# Reading a Helical Face: An Antibody Meets a YolD-like Protein

The surface this antibody covers is mostly helical: a greasy, aromatic stretch broken up by polar side chains and a positive charge, with the edge of a strand beside it. The target is a YolD-like family protein from Hymenobacteraceae, and the binder is an antibody Fv with a heavy chain (HC) and a light chain (LC). Everything here, structures and outcomes alike, is computed; no assay has tested any of it.

Target sequence: MQTYLNTIPIVEKEQIPALHFGKEDVLTDPEARKRRMWDLNRATSLGNVYQGKVEITFQTADGEQRRVDTTVWAVDEKYMTLKAGCSIPVTSIIGIEFF

Starting design: VH: QVQLVQSGAEVKKPGSSVKVSCKASGGSIDLDVISWVRQAPGQGLEWMGWILPGFDITNYAQKFQGRVIITADESSNTAYMELNSLKSEDTAVYYCAKLTLLKGDTGTLFNAFVLDIWGQGTMVTVSS VL: DIVLTQTPLSLPVSLGDQASISCRSSQSLVNPFGFSSLHWYLQKPGQSPKLLIYKASTRYSGVPDRFSGSGSGTDFTLKISRVEAEDLGVYFCSQTLDGDPITFGAGTKLELK

Modelled complex:
Amino acid sequence: MQTYLNTIPIVEKEQIPALHFGKEDVLTDPEARKRRMWDLNRATSLGNVYQGKVEITFQTADGEQRRVDTTVWAVDEKYMTLKAGCSIPVTSIIGIEFF
Amino acid sequence: QVQLVQSGAEVKKPGSSVKVSCKASGGSIDLDVISWVRQAPGQGLEWMGWILPGFDITNYAQKFQGRVIITADESSNTAYMELNSLKSEDTAVYYCAKLTLLKGDTGTLFNAFVLDIWGQGTMVTVSS
Amino acid sequence: DIVLTQTPLSLPVSLGDQASISCRSSQSLVNPFGFSSLHWYLQKPGQSPKLLIYKASTRYSGVPDRFSGSGSGTDFTLKISRVEAEDLGVYFCSQTLDGDPITFGAGTKLELK
């Protein structure tokens, strides 16, 4: 069965610097925020040790959703840094999919 | 700070197997890479492989491929290294070590990947 | 595999001396982020290795400032400005450029004359 995620467009990581992100956290549930950070830390380990890719679903300031398939290089409390050095605010990340 | 405590010394016969444990305390191994390194008496350090426990992804040095099995049990916060078909040349101290992403200086955005926390070592003696 | 060659293999010193240890890599250790993935360890007799320096020149937490690392690419140096008794032991360089394999130098024994 096709899921809602199949309709969310994939962007190339090189397009991310031109995107604009909102200031509010896209996740309102505190437990979802904790789970997101735990997944981001796992993705960072995967990316650095194994060069493993993940799929990040995120929201731009206009409320539209995007996906990117990439390697996560670093994560702190504010930003996730991807391969090629661009960053996405943690608060704009909806979810992480591991292959 | 995370500490790694290994199982005790073992004496083994050629052809047998050994399984060394490495228990982490003060943190979860799910977020860390655990590496195994050995040191024969009077010799240097030799990397054997690592495991990323949260993903159950392993990577073995070519020399040990087919003889080493590295595993982890997240519920007990313990990693294991099993070495099969032991030979006298396998007599060594076996270390587990955490392969950690350490932050750089203020002017860098990127972490360094380095073995920073080591277990106390487990002597394995293989003799007939 | 990346070969790390340390010199000297034995370095006799008196306490208070400056000591200098070299590590040369068979290929560049500069990673895609632009820093050298070269690290230094001290192993005292009967102990596990302890990290001193990472990324060629960054001191690990708790390491005294008499230890310094320098170099980039293929040539690296560890210096101890004033050797103390607690600094005696074997020094290893190690590289983690690709993480497969991780390799080590043969070691430099810092010992009293």
């Amino acid at each position: 069965m096709q899921t809602y995620l199949n309709t969310i467009p994939i962007v190339e990581k090189e397009q991310i610097p031109a995107l604009h992100f909102g200031k509010e956290d896209v996740l309102t549930d505190p437990e979802a925020r904790k789970r997101r950070m735990w997944d981001l830390n796992r993705a960072t380990s995967l990316g650095n040790v194994y060069q493993g890719k993940v799929e990040i679903t995120f929201q731009t300031a206009d409320g539209e959703q995007r996906r990117v398939d990439t390697t996560v290089w670093a994560v702190d409390e504010k930003y996730m840094t991807l391969k090629a050095g661009c960053s996405i605010p943690v608060t704009s990340i909806i979810g992480i999919e591991f292959f | 700070q995370v500490q790694l405590v290994q199982s005790g010394a073992e004496v083994k016969k050629p052809g047998s197997s050994v399984k060394v444990s490495c228990k982490a305390s003060g943190g979860s191994i799910d977020l860390d890479v655990i590496s195994w390194v050995r040191q024969a008496p009077g010799q240097g350090l030799e990397w054997m492989g690592w495991i990323l426990p949260g993903f159950d992804i392993t990577n073995y040095a070519q020399k040990f491929q087919g003889r080493v099995i590295i595993t982890a049990d997240e519920s007990s916060n313990t990693a294991y290294m099993e070495l099969n078909s032991l030979k006298s040349e396998d007599t060594a101290v076996y270390y587990c070590a955490k392969l950690t992403l350490l932050k750089g200086d203020t002017g860098t955005l990127f972490n360094a990947f380095v073995l920073d926390i080591w277990g106390q070592g487990t002597m394995v003696t293989v003799s007939s | 595999d990346i070969v790390l060659t340390q010199t000297p293999l034995s370095l006799p010193v008196s306490l208070g001396d400056q000591a200098s240890i070299s590590c040369r890599s068979s290929q560049s250790l500069v990673n895609p982020f632009g820093f050298s993935s070269l690290h230094w360890y001290l192993q005292k007799p009967g102990q596990s290795p302890k990290l001193l320096i990472y990324k060629a020149s960054t001191r690990y937490s708790g390491v005294p400032d008499r230890f310094s690392g320098s170099g980039s690419g293929t040539d690296f140096t560890l210096k101890i400005s004033r050797v103390e008794a607690e600094d005696l032991g074997v020094y290893f360089c190690s590289q983690t450029l690709d993480g497969d394999p991780i390799t080590f130098g043969a070691g430099t024994k810092l010992e009293l004359k």

Residues are counted straight along each chain as shown, not by an antibody numbering scheme.

On the target, helical residues W38, N41, R42, S45, L46, N48, V49 and Y50 form the main contact surface, with W73 on a strand and F98 in a loop nearby. In the starting design, HC CDR-H1 covers W38 through S45 using D30 and L31, while V33 reaches V49. In CDR-H2, W50 meets V49, L52 sits against S45 and L46, F55 against R42, L46 and F98, and I57 against Y50. In CDR-H3, L101 meets N48 and F113 meets V49. LC F33 rests on W73.

Each step changes the working design, meaning the best one so far. Try to guess each answer before reading it.

## Step 1: HC L31->M + L52->F

What happens when two greasy side chains, one in CDR-H1 and one in CDR-H2, are exchanged for other greasy ones?

Prediction: The pair ranks level with the working design, which stays as it is. M31 still covers the target's W38, N41 and R42 but loses its backbone hydrogen bond to S45. F52 keeps L52's contacts with S45 and L46. Both changes preserve hydrophobic character, which may be why little shifts.

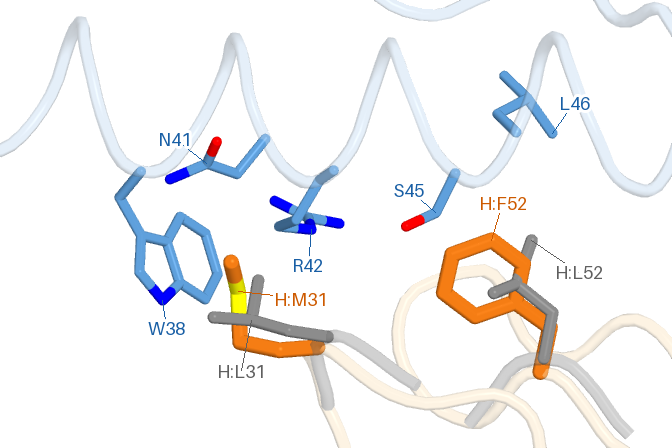
Close-up of HC L31->M and L52->F, old side chains gray, new ones orange, and target residues W38, N41, R42, S45 and L46 blue. Throughout, dashed lines are the polar contacts of just the one model drawn; a bond that most other predictions lack is treated as absent in the text.

## Step 2: HC V33->P + F113->A + L115->M

How does the design respond to a proline in CDR-H1 and two changes in CDR-H3?

Prediction: It is less likely to bind, by the model, and the working design stands. V33 and F113 both rest on the target's V49, while L115 has no steady contact. The variant's own placement is uncertain, so its new contacts can't be read. One plausible reason is that alanine is too small to replace the ring of F113.

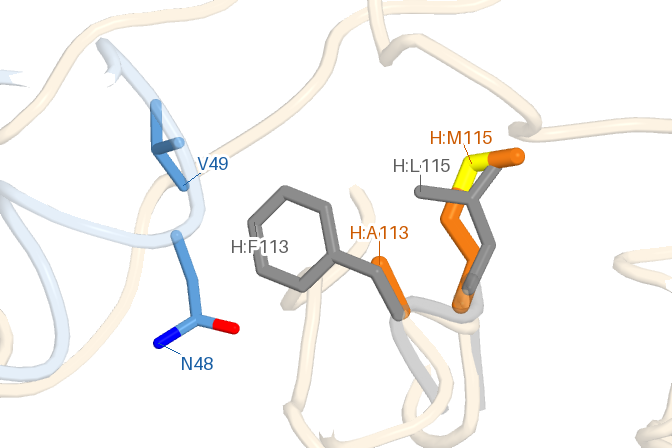
Close-up of HC F113->A and L115->M, laid onto the earlier design's pose, near target residues N48 and V49.

## Step 3: HC D30->A + W50->R

Can CDR-H1 give up an acid while CDR-H2 trades an aromatic ring for a positive charge?

Prediction: This version ranks lower, and neither change is kept. In the working design D30 lies against the target's W38 and W50 against V49. No reliable pose shows what replaces them. Arginine's charge probably sits poorly beside a hydrophobic valine, though the two changes can't be separated.

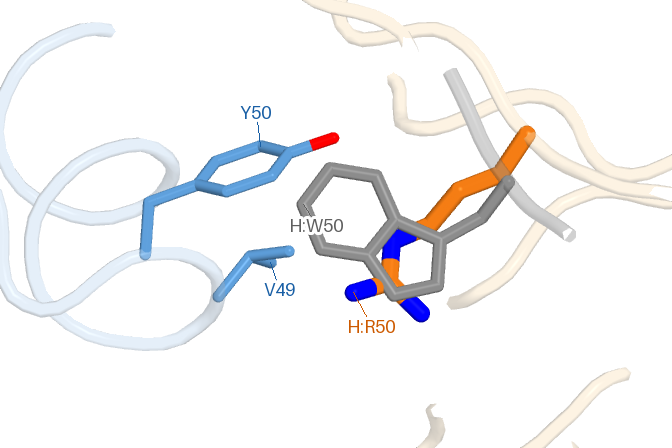
Close-up of HC W50->R with target residues V49 and Y50.

## Step 4: HC D30->R + K103->E

What if charge is reversed at two places, one in CDR-H1 and one in CDR-H3?

Prediction: Predicted binding is weaker, so the working design is unchanged. D30 touches the target's W38; K103 has no steady partner at this stage. The new contacts are unresolved. Placing R30 near the target's own positive R42 may cost something, but the contacts don't settle which reversal matters.

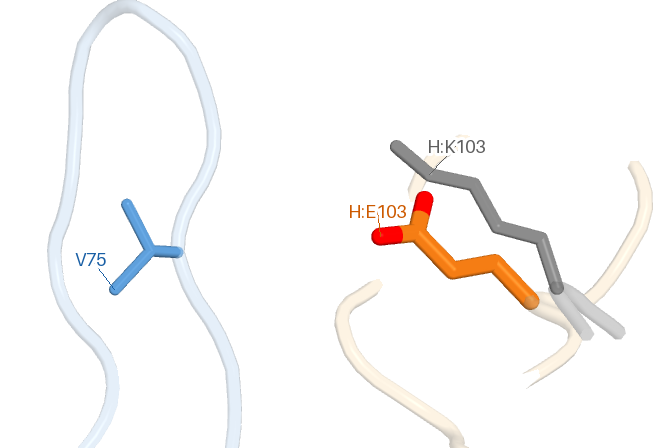
Close-up of HC K103->E, laid onto the earlier design's pose, with target residue V75.

## Step 5: HC L52->D + L101->I + F113->Y

Now three hydrophobic contact residues change together, one in CDR-H2 and two in CDR-H3. Does the interface hold?

Prediction: The triple change makes a poorer predicted binder and is set aside. It alters the residues that meet the target's S45 and L46 (L52), N48 (L101) and V49 (F113), and the model gives no trustworthy new arrangement. The likeliest problem is the charge of D52 beside greasy L46, although no single change is isolated.

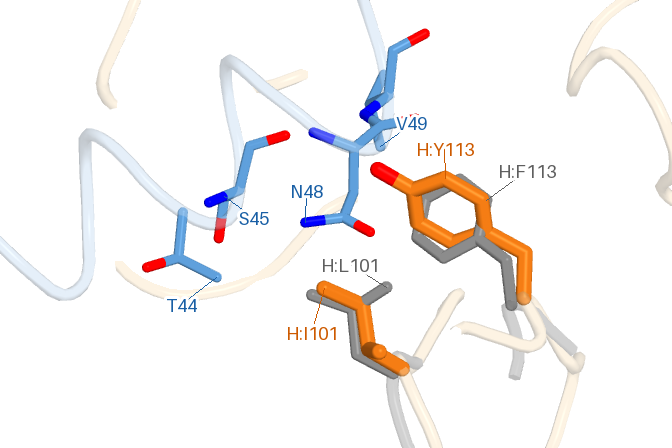
Close-up of HC F113->Y and L101->I, laid onto the earlier design's pose, with target residues T44, S45, N48 and V49.

## Step 6: HC D30->Y + F113->L

Would a tyrosine in CDR-H1 and a leucine in CDR-H3 serve as well as the originals?

Prediction: Predicted affinity is essentially unchanged, and the working design remains in place. Y30 loses D30's steady contact with the target's W38, and L113 only grazes N48 and V49. Meanwhile L101, itself unchanged, gains contact with T44. Leucine is still sizable and hydrophobic, which may help explain why F113 can be replaced here.

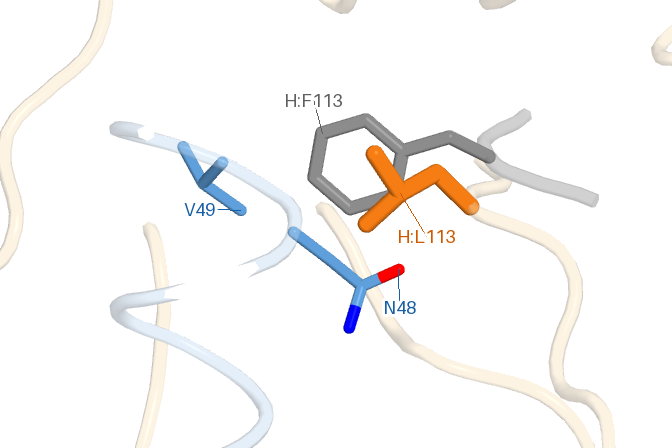
Close-up of HC F113->L with target residues N48 and V49.

## Step 7: HC G54->V + I57->T

Both of these changes fall in CDR-H2. What do a bulkier residue 54 and a more polar residue 57 do?

Prediction: The variant ranks lower than the working design, which is retained. G54's backbone hydrogen-bonds to the target's R42, and I57 rests on Y50; neither contact can be traced with confidence afterward. Threonine offers Y50 a smaller, more polar surface than isoleucine, a possible cause that G54->V leaves unproven.

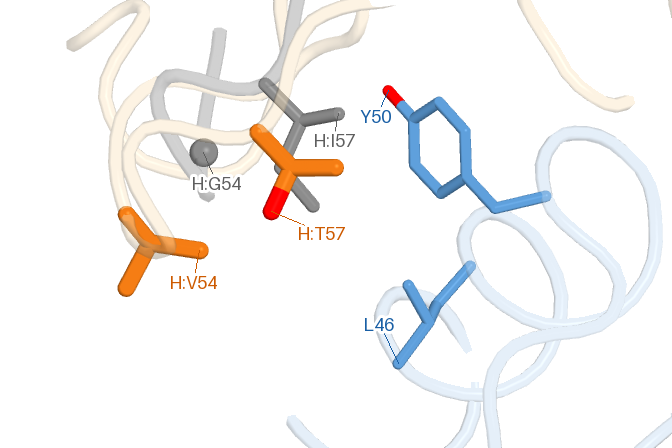
Close-up of HC I57->T and G54->V with target residues L46 and Y50.

## Step 8: HC L52->S + L101->N

What follows when a leucine in CDR-H2 and another in CDR-H3 both become polar?

Prediction: Binding is expected to be weaker, and both leucines stay. L52 covers the target's S45 and L46, and L101 meets N48. The replacements have no dependable pose. Serine is small and polar, so it probably leaves L46 poorly covered, but N101 could contribute too.

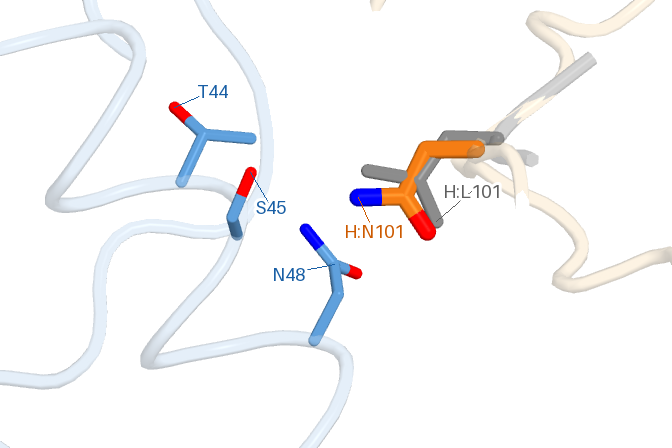
Close-up of HC L101->N with target residues T44, S45 and N48.

## Step 9: HC D30->P + N111->S

Is there room for a proline in CDR-H1 alongside a shorter polar residue in CDR-H3?

Prediction: The model considers this version less likely to bind, and the working design carries on. D30 contacts the target's W38, while N111 makes only slight contact with W73 and A74. With the new pose unclear, the contacts don't show which change is responsible.

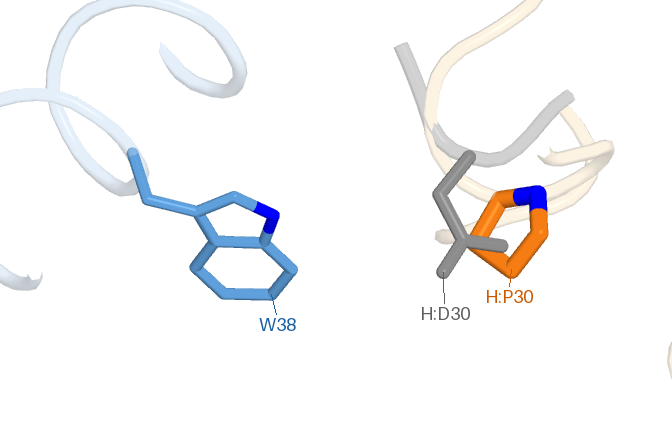
Close-up of HC D30->P with target residue W38.

## Step 10: HC D30->G + L52->V + L101->M

Does it matter if D30 loses its side chain, L52 shrinks, and L101 becomes methionine?

Prediction: It does; this is a poorer predicted binder, and none of the three is adopted. The originals meet the target's W38 (D30), S45 and L46 (L52), and N48 (L101). Their replacements can't be placed reliably. V52 remains greasy but is smaller, so lost size is a reasonable suspect, not a proven one.

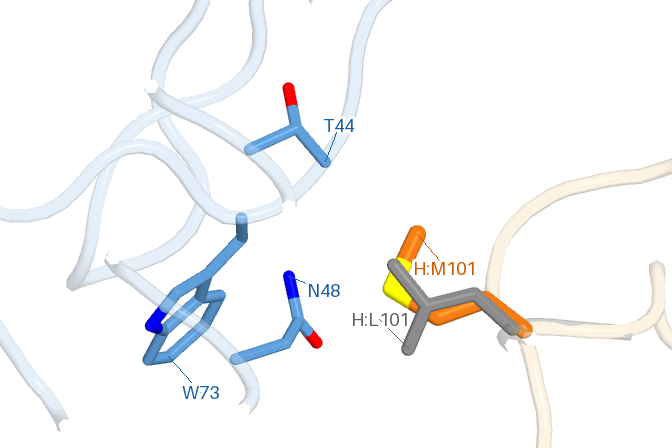
Close-up of HC L101->M, laid onto the earlier design's pose, with target residues T44, N48 and W73.

## Step 11: HC D30->G + L52->P

The same glycine in CDR-H1 now comes with a proline in CDR-H2. Where does that leave the design?

Prediction: It ranks below the working design, which therefore stays. Again the contacts at stake are D30 with the target's W38 and L52 with S45 and L46, and again the model can't settle the new ones. Both replacements are smaller, which may leave this hydrophobic surface less covered.

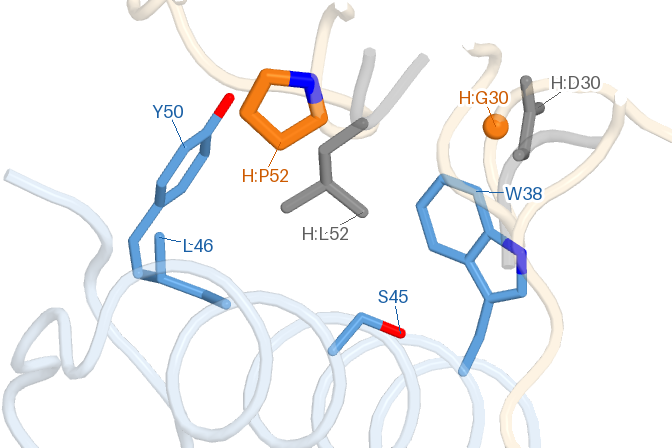
Close-up of HC L52->P and D30->G with target residues W38, S45, L46 and Y50.

## Step 12: HC V33->P + L52->F + L101->V

P33 and F52 have each appeared before. What do they do together, with a valine at 101?

Prediction: Predicted binding is stronger, and all three changes enter the working design. P33 keeps contact with the target's V49, F52 with S45 and L46, while V101 touches S45 as well as N48. Elsewhere, D30's backbone hydrogen-bonds to R42, D32 hydrogen-bonds to S45, and W50 reaches Y50. The gain may come from these added contacts, but it belongs to the trio.

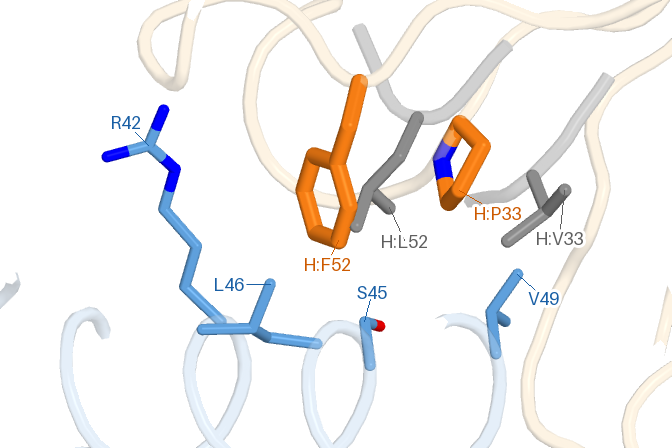
Close-up of HC L52->F and V33->P with target residues R42, S45, L46 and V49.

## Step 13: HC I57->S + F113->V

How much depends on the size of two hydrophobic residues, one in CDR-H2 and one in CDR-H3?

Prediction: A great deal, it seems: the pair ranks far lower, and the working design is untouched. I57 sits against the target's Y50, and F113 against N48 and V49. No firm pose exists for the variant. Both replacements are smaller, and serine is polar too, so lost hydrophobic cover is a fair inference.

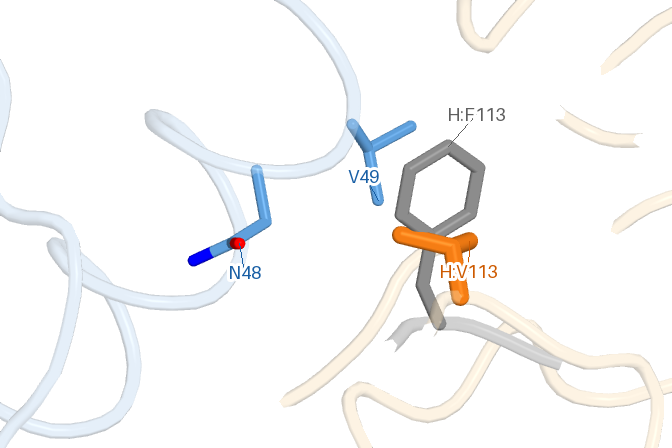
Close-up of HC F113->V with target residues N48 and V49.

## Step 14: HC L99->F + L109->T

Two CDR-H3 leucines change here, one to a larger ring and one to a polar residue. Is either swap affordable?

Prediction: Together they make a far poorer predicted binder, so both leucines remain. L99 rests on the target's V49, and L109 lightly touches A74 and T81. The new contacts are undetermined. The polarity of T109 may suit this spot less well, but F99 could equally be to blame.

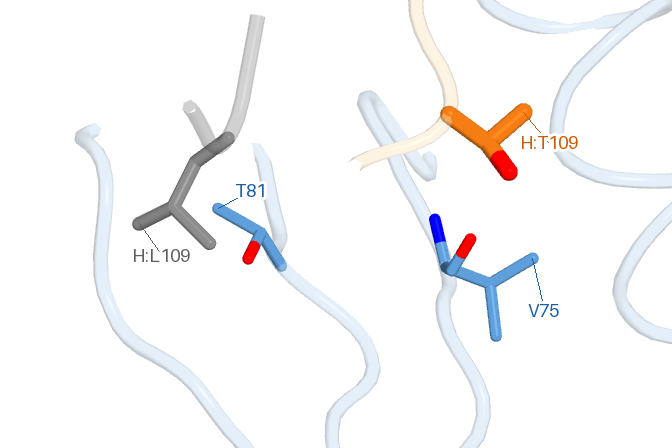
Close-up of HC L109->T, laid onto the earlier design's pose, with target residues V75 and T81.

## Step 15: HC L31->M + LC D98->Q

M31 returns in CDR-H1, this time with the loss of a negative charge in LC CDR-L3. What changes?

Prediction: The design is more likely to bind, by the model, and both changes join the working design. M31 adds contact with the target's W38 to those with N41 and R42, but gives up the backbone hydrogen bond to S45. LC Q98 loses D98's faint contact with V49, and HC F110 no longer meets W73. Removing a charge near V49 may help, yet the contacts don't fully explain the gain.

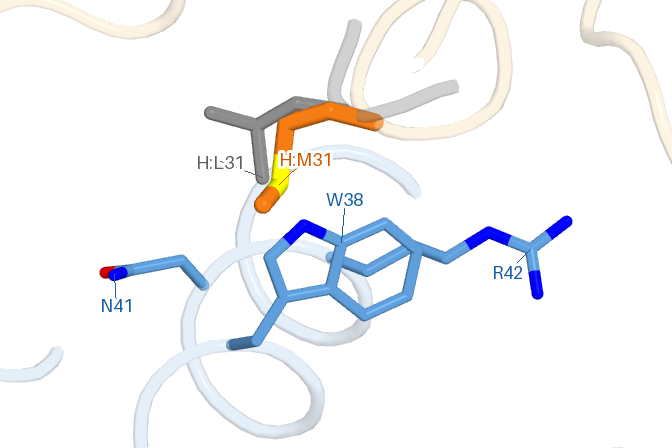
Close-up of HC L31->M with target residues W38, N41 and R42.

## Step 16: HC F52->P + L99->V

What if F52 in CDR-H2 becomes proline while L99 in CDR-H3 is trimmed to valine?

Prediction: Predicted affinity is much lower, and the working design keeps F52 and L99. F52 covers the target's R42, S45 and L46; L99 meets V49. The variant's arrangement is uncertain. Proline lacks the broad aromatic surface of phenylalanine, a likely handicap, though L99->V may share the blame.

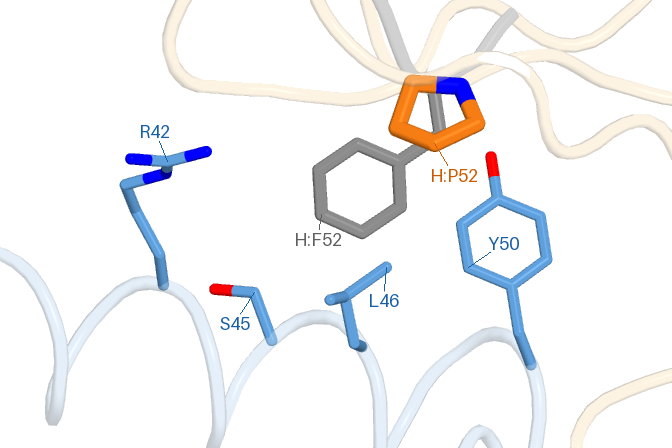
Close-up of HC F52->P with target residues R42, S45, L46 and Y50.

## Step 17: HC D30->L + W50->Q

Finally, CDR-H1 swaps an acid for a greasy residue, and CDR-H2 swaps a ring for an uncharged polar one. Do they fit?

Prediction: They give a better predicted binder and become part of the working design. L30 stays against the target's W38 but loses D30's backbone hydrogen bond to R42. Q50 gives up V49 and hydrogen-bonds to Y50. M31's backbone now bonds to S45, F52 reaches Y50, and LC D100 hydrogen-bonds to Y50. Hydrophobic L30 plausibly suits W38, but the credit is shared.

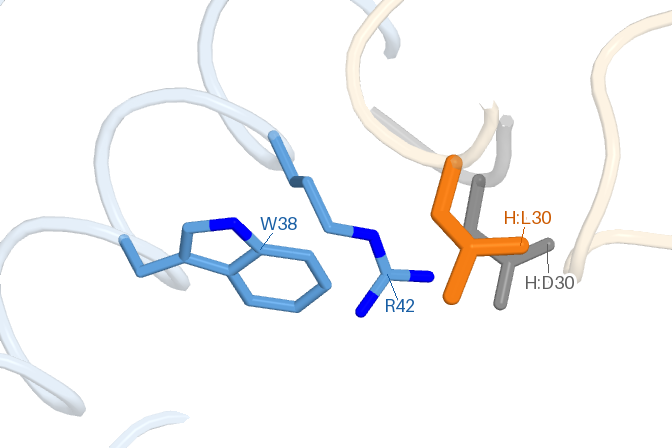
Close-up of HC D30->L with target residues W38 and R42.

## The design that results

The design from step 17 is the best overall, and it ranks far higher than the starting one. It carries HC D30->L, L31->M, V33->P, W50->Q, L52->F and L101->V, plus LC D98->Q.

Final design: VH: QVQLVQSGAEVKKPGSSVKVSCKASGGSILMDPISWVRQAPGQGLEWMGQIFPGFDITNYAQKFQGRVIITADESSNTAYMELNSLKSEDTAVYYCAKLTVLKGDTGTLFNAFVLDIWGQGTMVTVSS VL: DIVLTQTPLSLPVSLGDQASISCRSSQSLVNPFGFSSLHWYLQKPGQSPKLLIYKASTRYSGVPDRFSGSGSGTDFTLKISRVEAEDLGVYFCSQTLQGDPITFGAGTKLELK

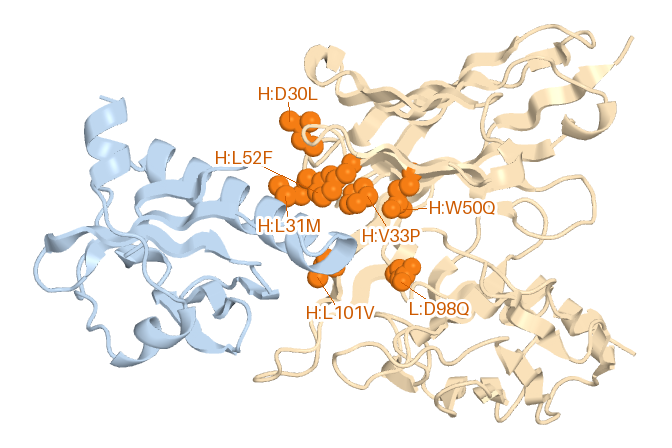
The whole final complex, target pale blue and binder pale orange, with side chains that differ from the start as orange spheres.

## What this target wants from a binder

The predictions favor a broad hydrophobic cover over the helical surface, with a few polar contacts around it.

In CDR-H1, leucine at HC 30 and methionine at 31 suit the stretch from W38 to R42. Position 30 also accepts tyrosine in one pairing; alanine, glycine, proline and arginine appear only in lower-ranked combinations. Proline at 33 can work, since it belongs to the final design despite an earlier setback in other company.

In CDR-H2, position 52 favors a large hydrophobic side chain against S45 and L46. Phenylalanine serves well, while aspartate, serine, valine and proline all coincide with weaker predictions. Position 50 accepts glutamine, which bonds to Y50, but arginine fares worse in its one trial. Isoleucine is the safer choice at 57, also facing Y50.

In CDR-H3, position 113 favors phenylalanine against N48 and V49; leucine is tolerated, while alanine, valine and tyrosine occur only in poorer combinations. Leucine is best kept at 99 and 109. Valine works at 101. K103 and N111 are worth keeping, as their side chains hydrogen-bond to the backbones of V75 and W73 in the final model. On the light chain, F33 covers W73 and D100 bonds to Y50.

What to avoid, then, is placing charge or small polar residues where the helix needs greasy cover. Because every step combines changes, these are leanings to test one at a time, not settled rules.